# Designing a helical minibinder against a Sar glutaredoxin domain

How can a small protein cover exposed nonpolar rings while satisfying the charges and backbone groups around them? This site on a glutaredoxin domain-containing protein from Sar poses that problem: burying rings is generally rewarding, but stripping water from their polar neighbors is costly.

Target sequence: MQKEIDANDVVVFANDWCPFCKKAVEALKTAEIDFKYIEVDGGMKSELLAKTGKTSVPQVFVKGQFVGGCNDGGMGGTLPLLRNGKIQEMLKA

Starting binder: SFEEEIEGKSFEEIVRMLREILEELERLFERVKGKPDERVEDIEEYIRYMKKSIRLVEEGRLDPREMYEEFEGQKEVIKEQIEEIEEEN

Predicted complex (target, then binder):
């Protein structure tokens, strides 16, 4: 888990069938941001809980920082941080 | 932990637990239904997904234990969003 977070500018821990995950992924694609997609299984949920305090999906990391889920957690969530340009700013630094 | 909550439970017990989560979220959602907030539509879509998922579990097409773990994790997120929507509107 941590190796993927460290090796990729944007990592998305998600499940294909989750509506919130689809929304976050679609927003990243619309913003033309490349990301590493990781399908979450039960074992990974324990690791996510230990790392972020949440078992929900999605969980998104940018430049090693937990930015949140779709609209929640972390730095406030993927969608609001894309809307205000914060994720784009983090990627340029 | 989720594993401890569902250890030793029958298929029927887990399905009942899934329905209880759905019913709780439906009750809470009524408090924000119709408000002009984009998160309201997202929560409504997730509730429809929960209903479909329970039907698929009952048909033997989805794993009830995996669905319980998902629903429990998302329940807390959705409850927090509902509280935020109420506070902002």
């Amino acid at each position: 888990m941590q190796k993927e977070i460290d090796a990729n500018d944007v990592v998305v821990f998600a499940n294909d069938w989750c509506p919130f995950c689809k929304k976050a992924v679609e927003a990243l694609k619309t913003a033309e941001i490349d990301f590493k997609y990781i399908e979450v299984d039960g074992g990974m949920k324990s690791e996510l809980l230990a790392k972020t305090g949440k078992t929900s999906v999605p969980q998104v990391f940018v430049k090693g920082q937990f930015v949140g889920g779709c609209n929640d957690g972390g730095m406030g969530g993927t969608l609001p941080l894309l809307r205000n340009g914060k994720i784009q700013e983090m990627l340029k630094a | 932990s989720f594993e401890e909550e569902i250890e030793g439970k029958s298929f029927e017990e887990i399905v009942r637990m899934l329905r209880e989560i759905l019913e709780e979220l439906e009750r809470l959602f009524e408090r924000v239904k119709g408000k002009p907030d984009e998160r309201v539509e997202d929560i409504e879509e997730y509730i429809r997904y929960m209903k479909k998922s329970i039907r698929l579990v009952e048909e033997g097409r989805l794993d009830p234990r995996e669905m319980y773990e998902e629903f429990e994790g998302q329940k807390e997120v959705i409850k927090e969003q509902i509280e935020e929507i109420e506070e902002e509107n």

None of these binders has been made or assayed; all structures and outcomes are computed.

Initially, binder helix 3 lies against target W17, P19 and F20 and forms salt bridges with target K23 and R83. Helix 4 also meets the rings and hydrogen-bonds to the backbone of target V57. Each round modifies the best design so far, called the reference, and is judged against it. Replaced residues always belong to the binder.

## The central rings and their surroundings

Round 1 combines Y49F, R61K and Q81L. Y49 rests on target W17 and P19, Q81 grazes target F20 and N71, and R61 has no lasting contact. The modelled interface improves, and this becomes the reference. F49 keeps both partners, L81 settles against target N71, binder E70 gains a salt bridge to target K45, and binder Q74 reaches target F20. Fewer polar groups near the rings may help, though no replacement is isolated.

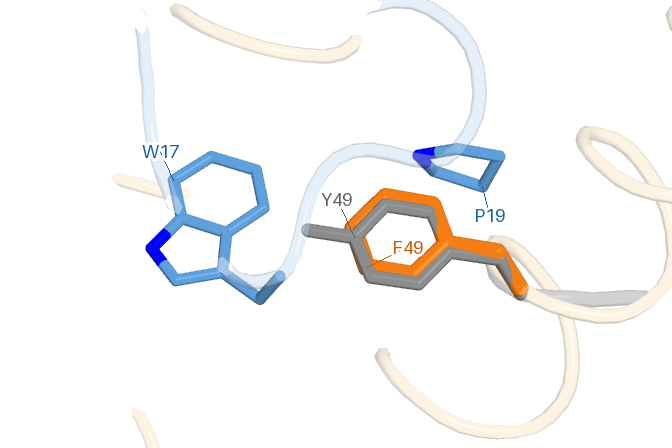
Y49F beside target W17 and P19, with the old side chain gray, the new one orange and target residues blue. The close-ups each come from a single predicted structure, whose polar contacts are dashed; the text goes by what most predictions agree on, which may be fewer bonds.

Round 2 brings Y46F, Q74K and L81R. Y46 covers target P19 and F20, Q74 touches target F20 and bonds to the V57 backbone, and L81 meets target N71. The set is computed to be strongly unfavorable and is dropped. No reliable binding geometry emerges. Losing glutamine's backbone bond is one plausible cause, and crowding positive charges into the interface is another.

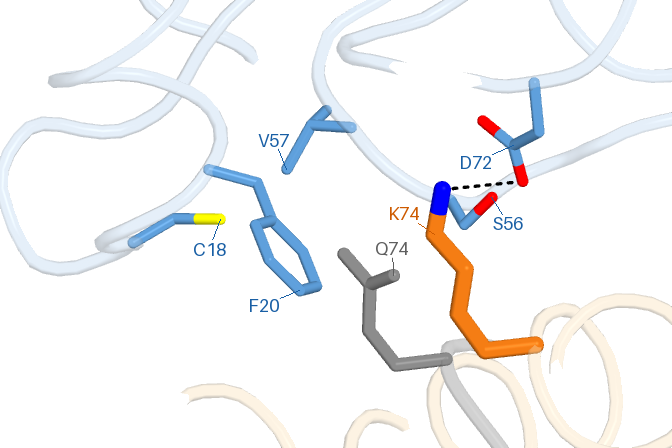
Q74K among target F20, S56, V57 and D72.

Round 3 makes R65E and E86L, at helix 4 positions with no persistent target partner. The pair is computed to be favorable and is carried forward. Neither new residue engages the target, so contacts do not explain the gain.

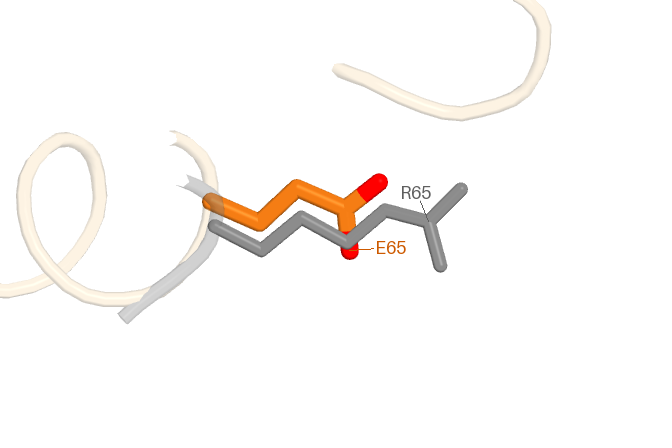
R65E, with no target residue near enough to draw.

Round 4 tries R39H and F49M, where R39 leans on target N71 and F49 on target W17 and P19. The modelled interface deteriorates sharply, so the reference stands. The variant cannot be placed with confidence. Flexible methionine may cover the rings less well than a flat aromatic, but R39H could also be responsible.

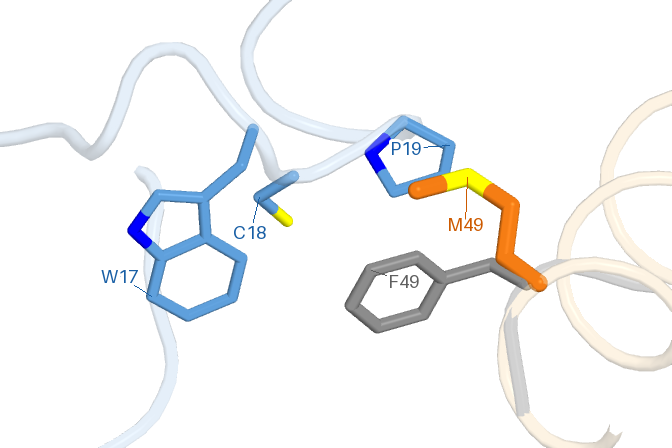
F49M, overlaid on the earlier design's pose, near target W17, C18 and P19.

Round 5 introduces E38A, E45R and I78L. E38 pairs with target R83, E45 lies against target P19, and I78 against target F20. This combination is computed to be highly unfavorable and is discarded. Again there is no dependable pose. Removing two acids and adding an arginine may suit the target's positive K23 and R83 poorly.

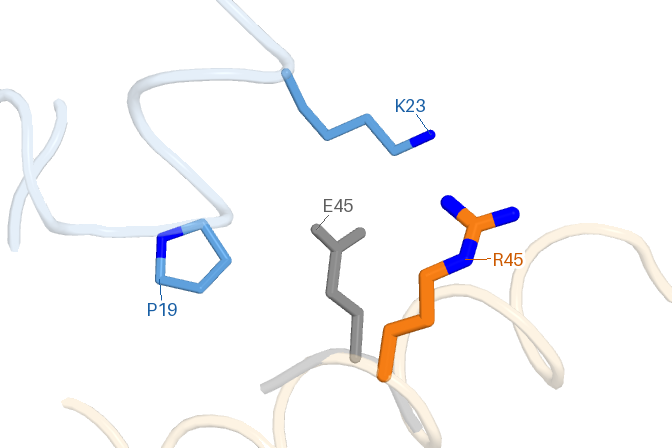
E45R, overlaid on the earlier design's pose, near target P19 and K23.

## Helix 4 and the surface from target W17 to F20

Round 6 applies R39E, E70M and Q74H. R39 touches target N71, E70 meets target W17 and K45, and Q74 contacts target F20 and the V57 backbone. The modelled interface deteriorates greatly, and nothing is kept. H74 preserves the backbone bond, E39 hydrogen-bonds to target N71, and M70 stays on target W17 while binder E69 takes over the salt bridge. With so much retained, the contacts give no clear cause.

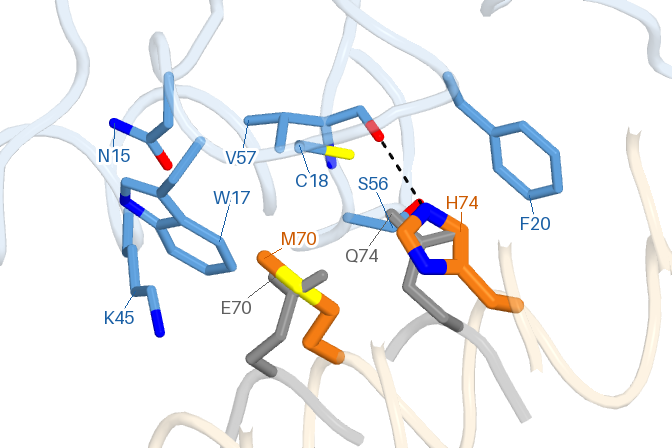
Q74H and E70M with target W17, F20, K45 and V57.

Round 7 makes one replacement, L62R, in a loop position lacking steady target contact. It is computed to be favorable and joins the reference. R62 only brushes target W17, but binder M67 now packs against that ring, suggesting an indirect benefit.

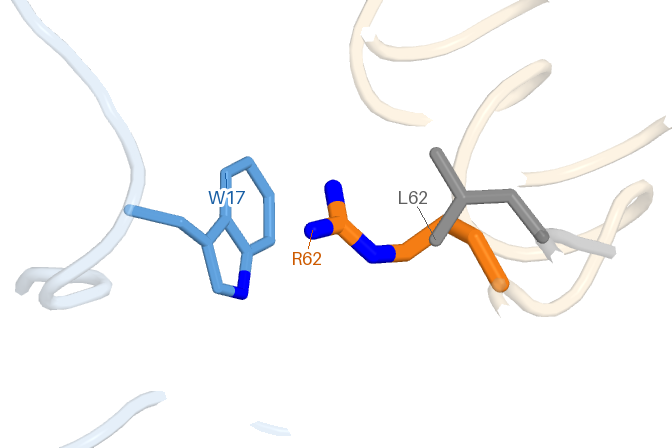
L62R near target W17.

Round 8 pairs E69K with E70D. E69 skims target K45, while E70 forms a salt bridge with it and rests on target W17. The modelled interface deteriorates, and the pair is set aside. K69 grazes target T55. D70 keeps the bridge but leaves target W17, as does binder M67, and binder Q74 and L81 also lose packing. Aspartate, one methylene shorter, probably supplies the charge without covering the ring.

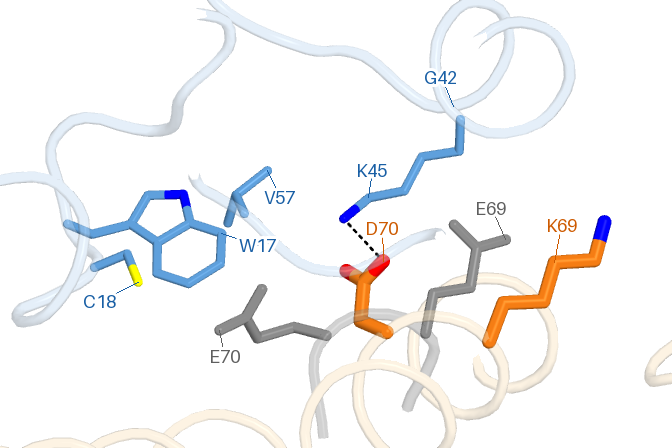
E70D and E69K near target W17, G42 and K45.

Round 9 tests E38D, D42N and E70F. Here E38 lightly touches target K23 and R83, D42 pairs with target K23, and E70 contacts target W17 and K45. The result is computed to be unfavorable, leaving the reference unchanged. D38 loses contact, N42 packs against target F20 and K23 and bonds to N71, and F70 spreads over target W17, C18 and V57. These gains may not repay two lost salt bridges, even though binder E45 forms a new one with target K23.

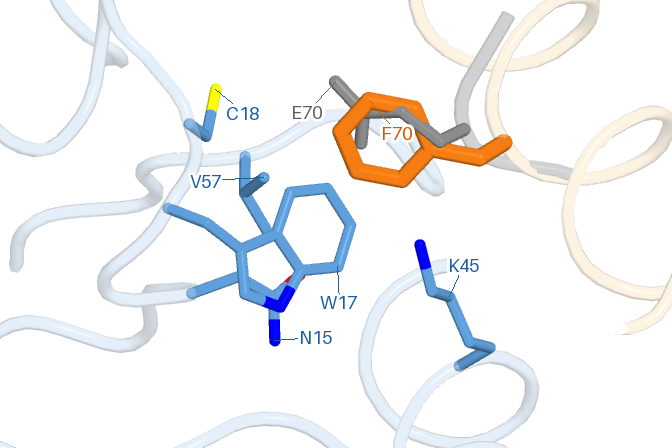
E70F among target W17, C18, K45 and V57.

Round 10 combines E70H, at the position touching target W17 and K45, with I78V, at a position facing target F20. The modelled interface improves, and both are retained. H70 gives up the salt bridge but covers target W17 and C18. V78 still meets target F20, now joined by binder L81, while binder Q74 shifts its packing from target F20 to V57. A closer fit of compact side chains may outweigh the new approach of binder E80 to like-charged target D72.

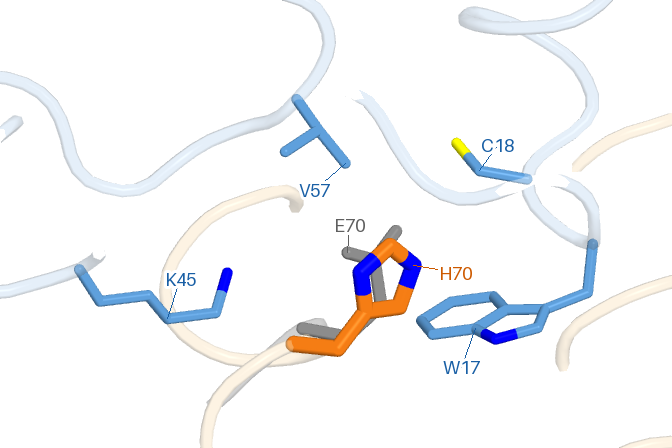
E70H with target W17, C18, K45 and V57.

Round 11 makes L81W alone, where leucine rests on target F20. The replacement is computed to be unfavorable, so leucine stays. W81 touches both F20 and N71 of the target, but its bulky, rigid indole may fit this edge less comfortably. An added contact need not be a useful one.

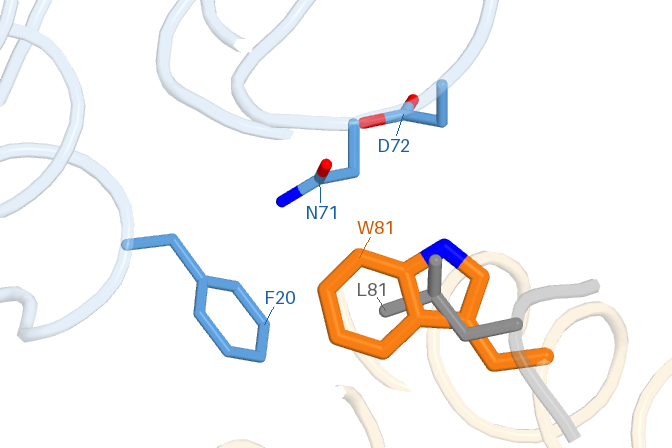
L81W beside target F20, N71 and D72.

Round 12 introduces E38D, E66Y and H70W. E38 pairs with target R83, E66 grazes target W17, and H70 covers target W17 and C18. The modelled interface deteriorates severely, and the reference holds. D38 loses its bridge, and Y66 finds no partner. W70 reaches target N15, W17, V40, K45 and V57 but leaves C18, while binder F49 loses target P19 and binder M67 loses target W17. The large ring may displace neighboring packing.

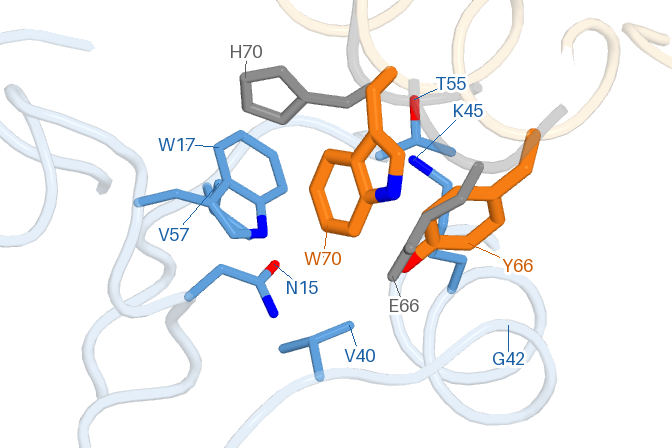
H70W and E66Y among target N15, W17, V40, K45 and V57.

Round 13 applies E69Q and H70L. E69 just reaches target G42 and K45, and H70 sits on target W17 and C18. Computed to be strongly unfavorable, the pair is dropped. Q69 has no stable contact, and L70 retains only target W17. Leucine may lack the flat shape or polarity this spot prefers, although losing an acid near target K45 could also matter.

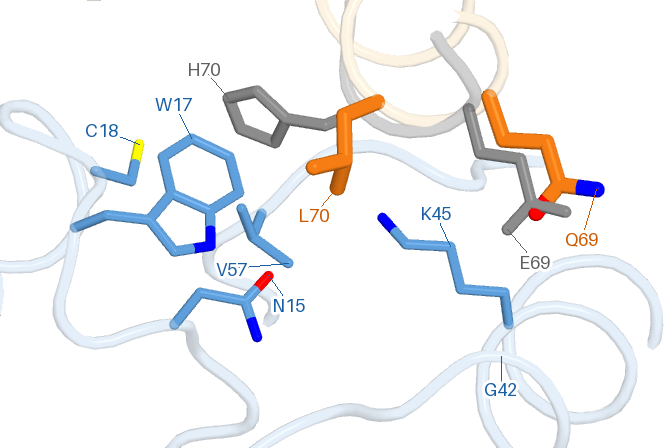
H70L and E69Q near target W17, C18, G42 and K45.

## The rim and the binder's outer surface

Round 14 tries F2L and E45I, where F2 lies on target T55 and E45 on target P19. The modelled interface fares about the same, and the reference is kept. L2 loses contact, while I45 still meets target P19. Unless the effects cancel, neither the aromatic contact nor the acid seems important.

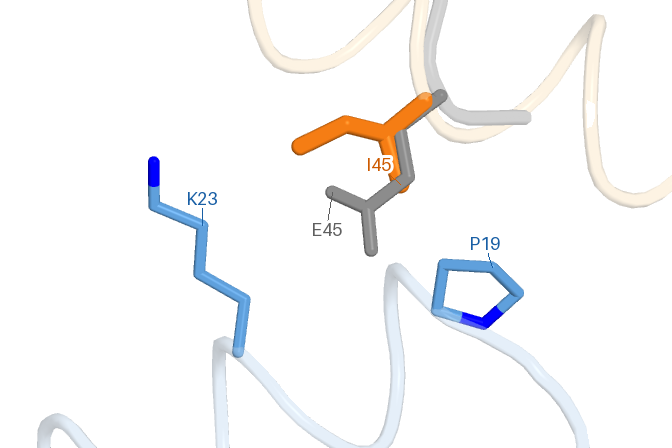
E45I beside target P19 and K23.

Round 15 makes E7R, V15A and E88N, all at positions without steady target contacts. The set is computed to be roughly neutral and is not adopted. The new residues remain off the target, and binder R39 gains packing on target N71 to no evident advantage.

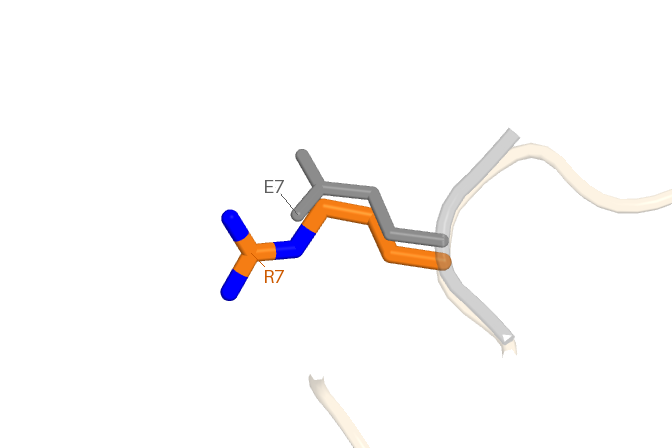
E7R, with no target residue within drawing range.

Round 16 brings R16E, E84N and E87R, likewise at positions with no lasting target partner. The set is computed to be favorable and enters the reference. None gains a steady contact. Altered charge distribution or helix stability might contribute, but that is conjecture.

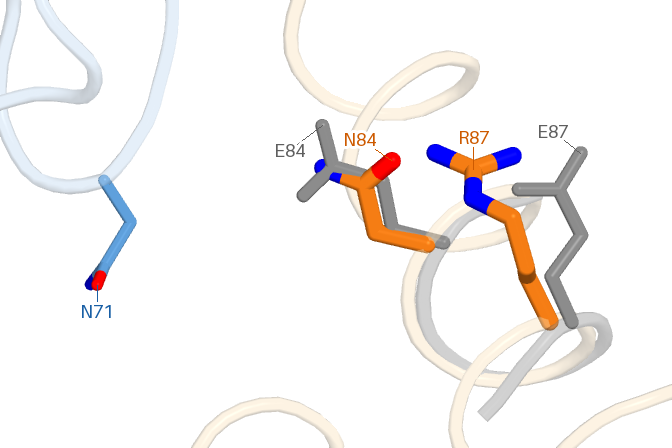
E84N and E87R with target N71.

Round 17 combines R39E, K52R and G73A. R39 and K52 have no stable contacts in this reference, and binder G73 brushes target T55 and S56. The modelled interface deteriorates, so the set is rejected. E39 meets target N71 and A73 presses on target T55 and S56, while binder F2 loses its contact. The added methyl may crowd the target loop, though the other replacements could share the blame.

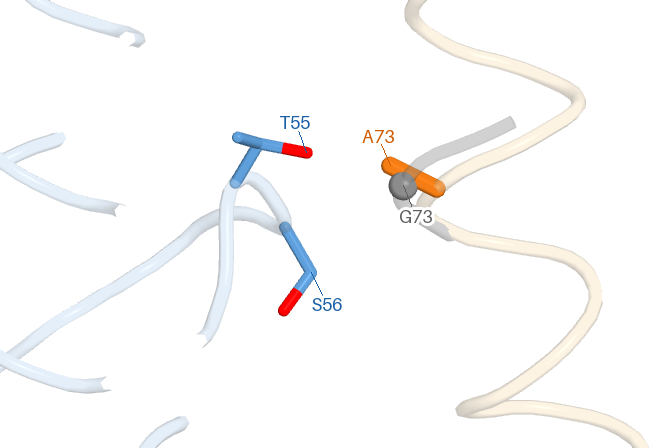
Binder G73A beside target T55 and S56.

Round 18 tests F2P, replacing the ring that rests on target T55. The computed outcome is essentially unchanged, and F2 stays. P2 makes no lasting contact, which supports the inference from round 14 that this interaction is dispensable.

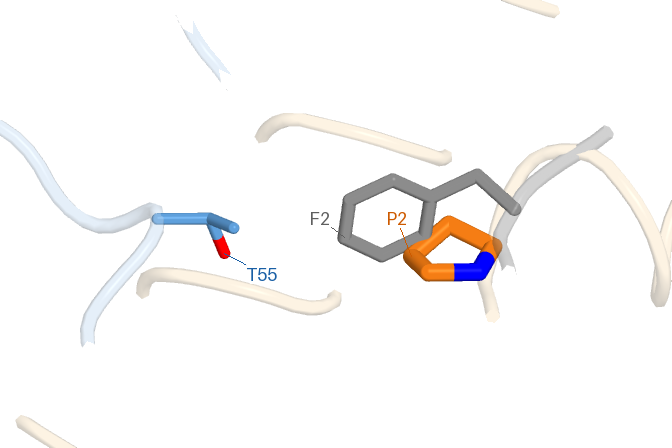
F2P near target T55.

## The whole interface

The best design is the reference from round 16, computed to be far more favorable than the start and with a confidently predicted interface. It carries R16E, Y49F, R61K, L62R, R65E, E70H, I78V, Q81L, E84N, E86L and E87R.

Final binder: SFEEEIEGKSFEEIVEMLREILEELERLFERVKGKPDERVEDIEEYIRFMKKSIRLVEEGKRDPEEMYEHFEGQKEVVKELIENILREN

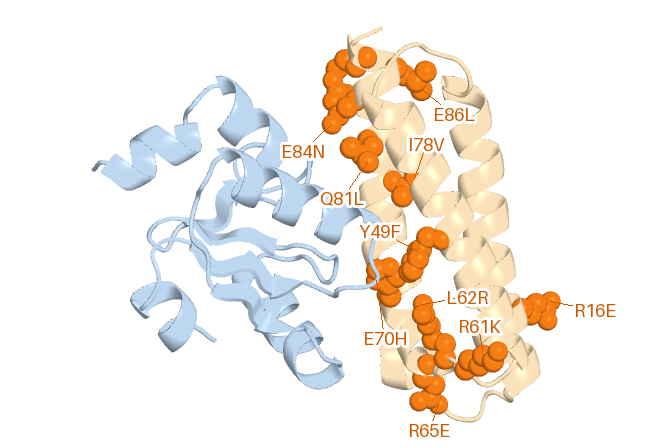
The final complex, with the target pale blue, the binder pale orange and side chains that differ from the start as orange spheres.

The predictions favor a binder that covers target W17, P19 and F20 with aromatics at positions 46 and 49 and modest nonpolar side chains at 67, 78 and 81. They favor compact, polar histidine at 70, against target W17 and C18, and glutamine at 74, bonded to the target V57 backbone. Acids at 38 and 42 complement target R83 and K23. Most of these preferences come from grouped replacements and remain tentative.

The clearest thing to avoid is tryptophan at 81, which is computed to be unfavorable on its own. The predictions also counsel caution with bulky aromatics, leucine, methionine or aspartate at 70, with removing the ring at 49, and with disturbing Q74 or the two acids. Position 2 appears tolerant. Overall, they reward side chains that fit together around the target's rings over those that merely touch more of it.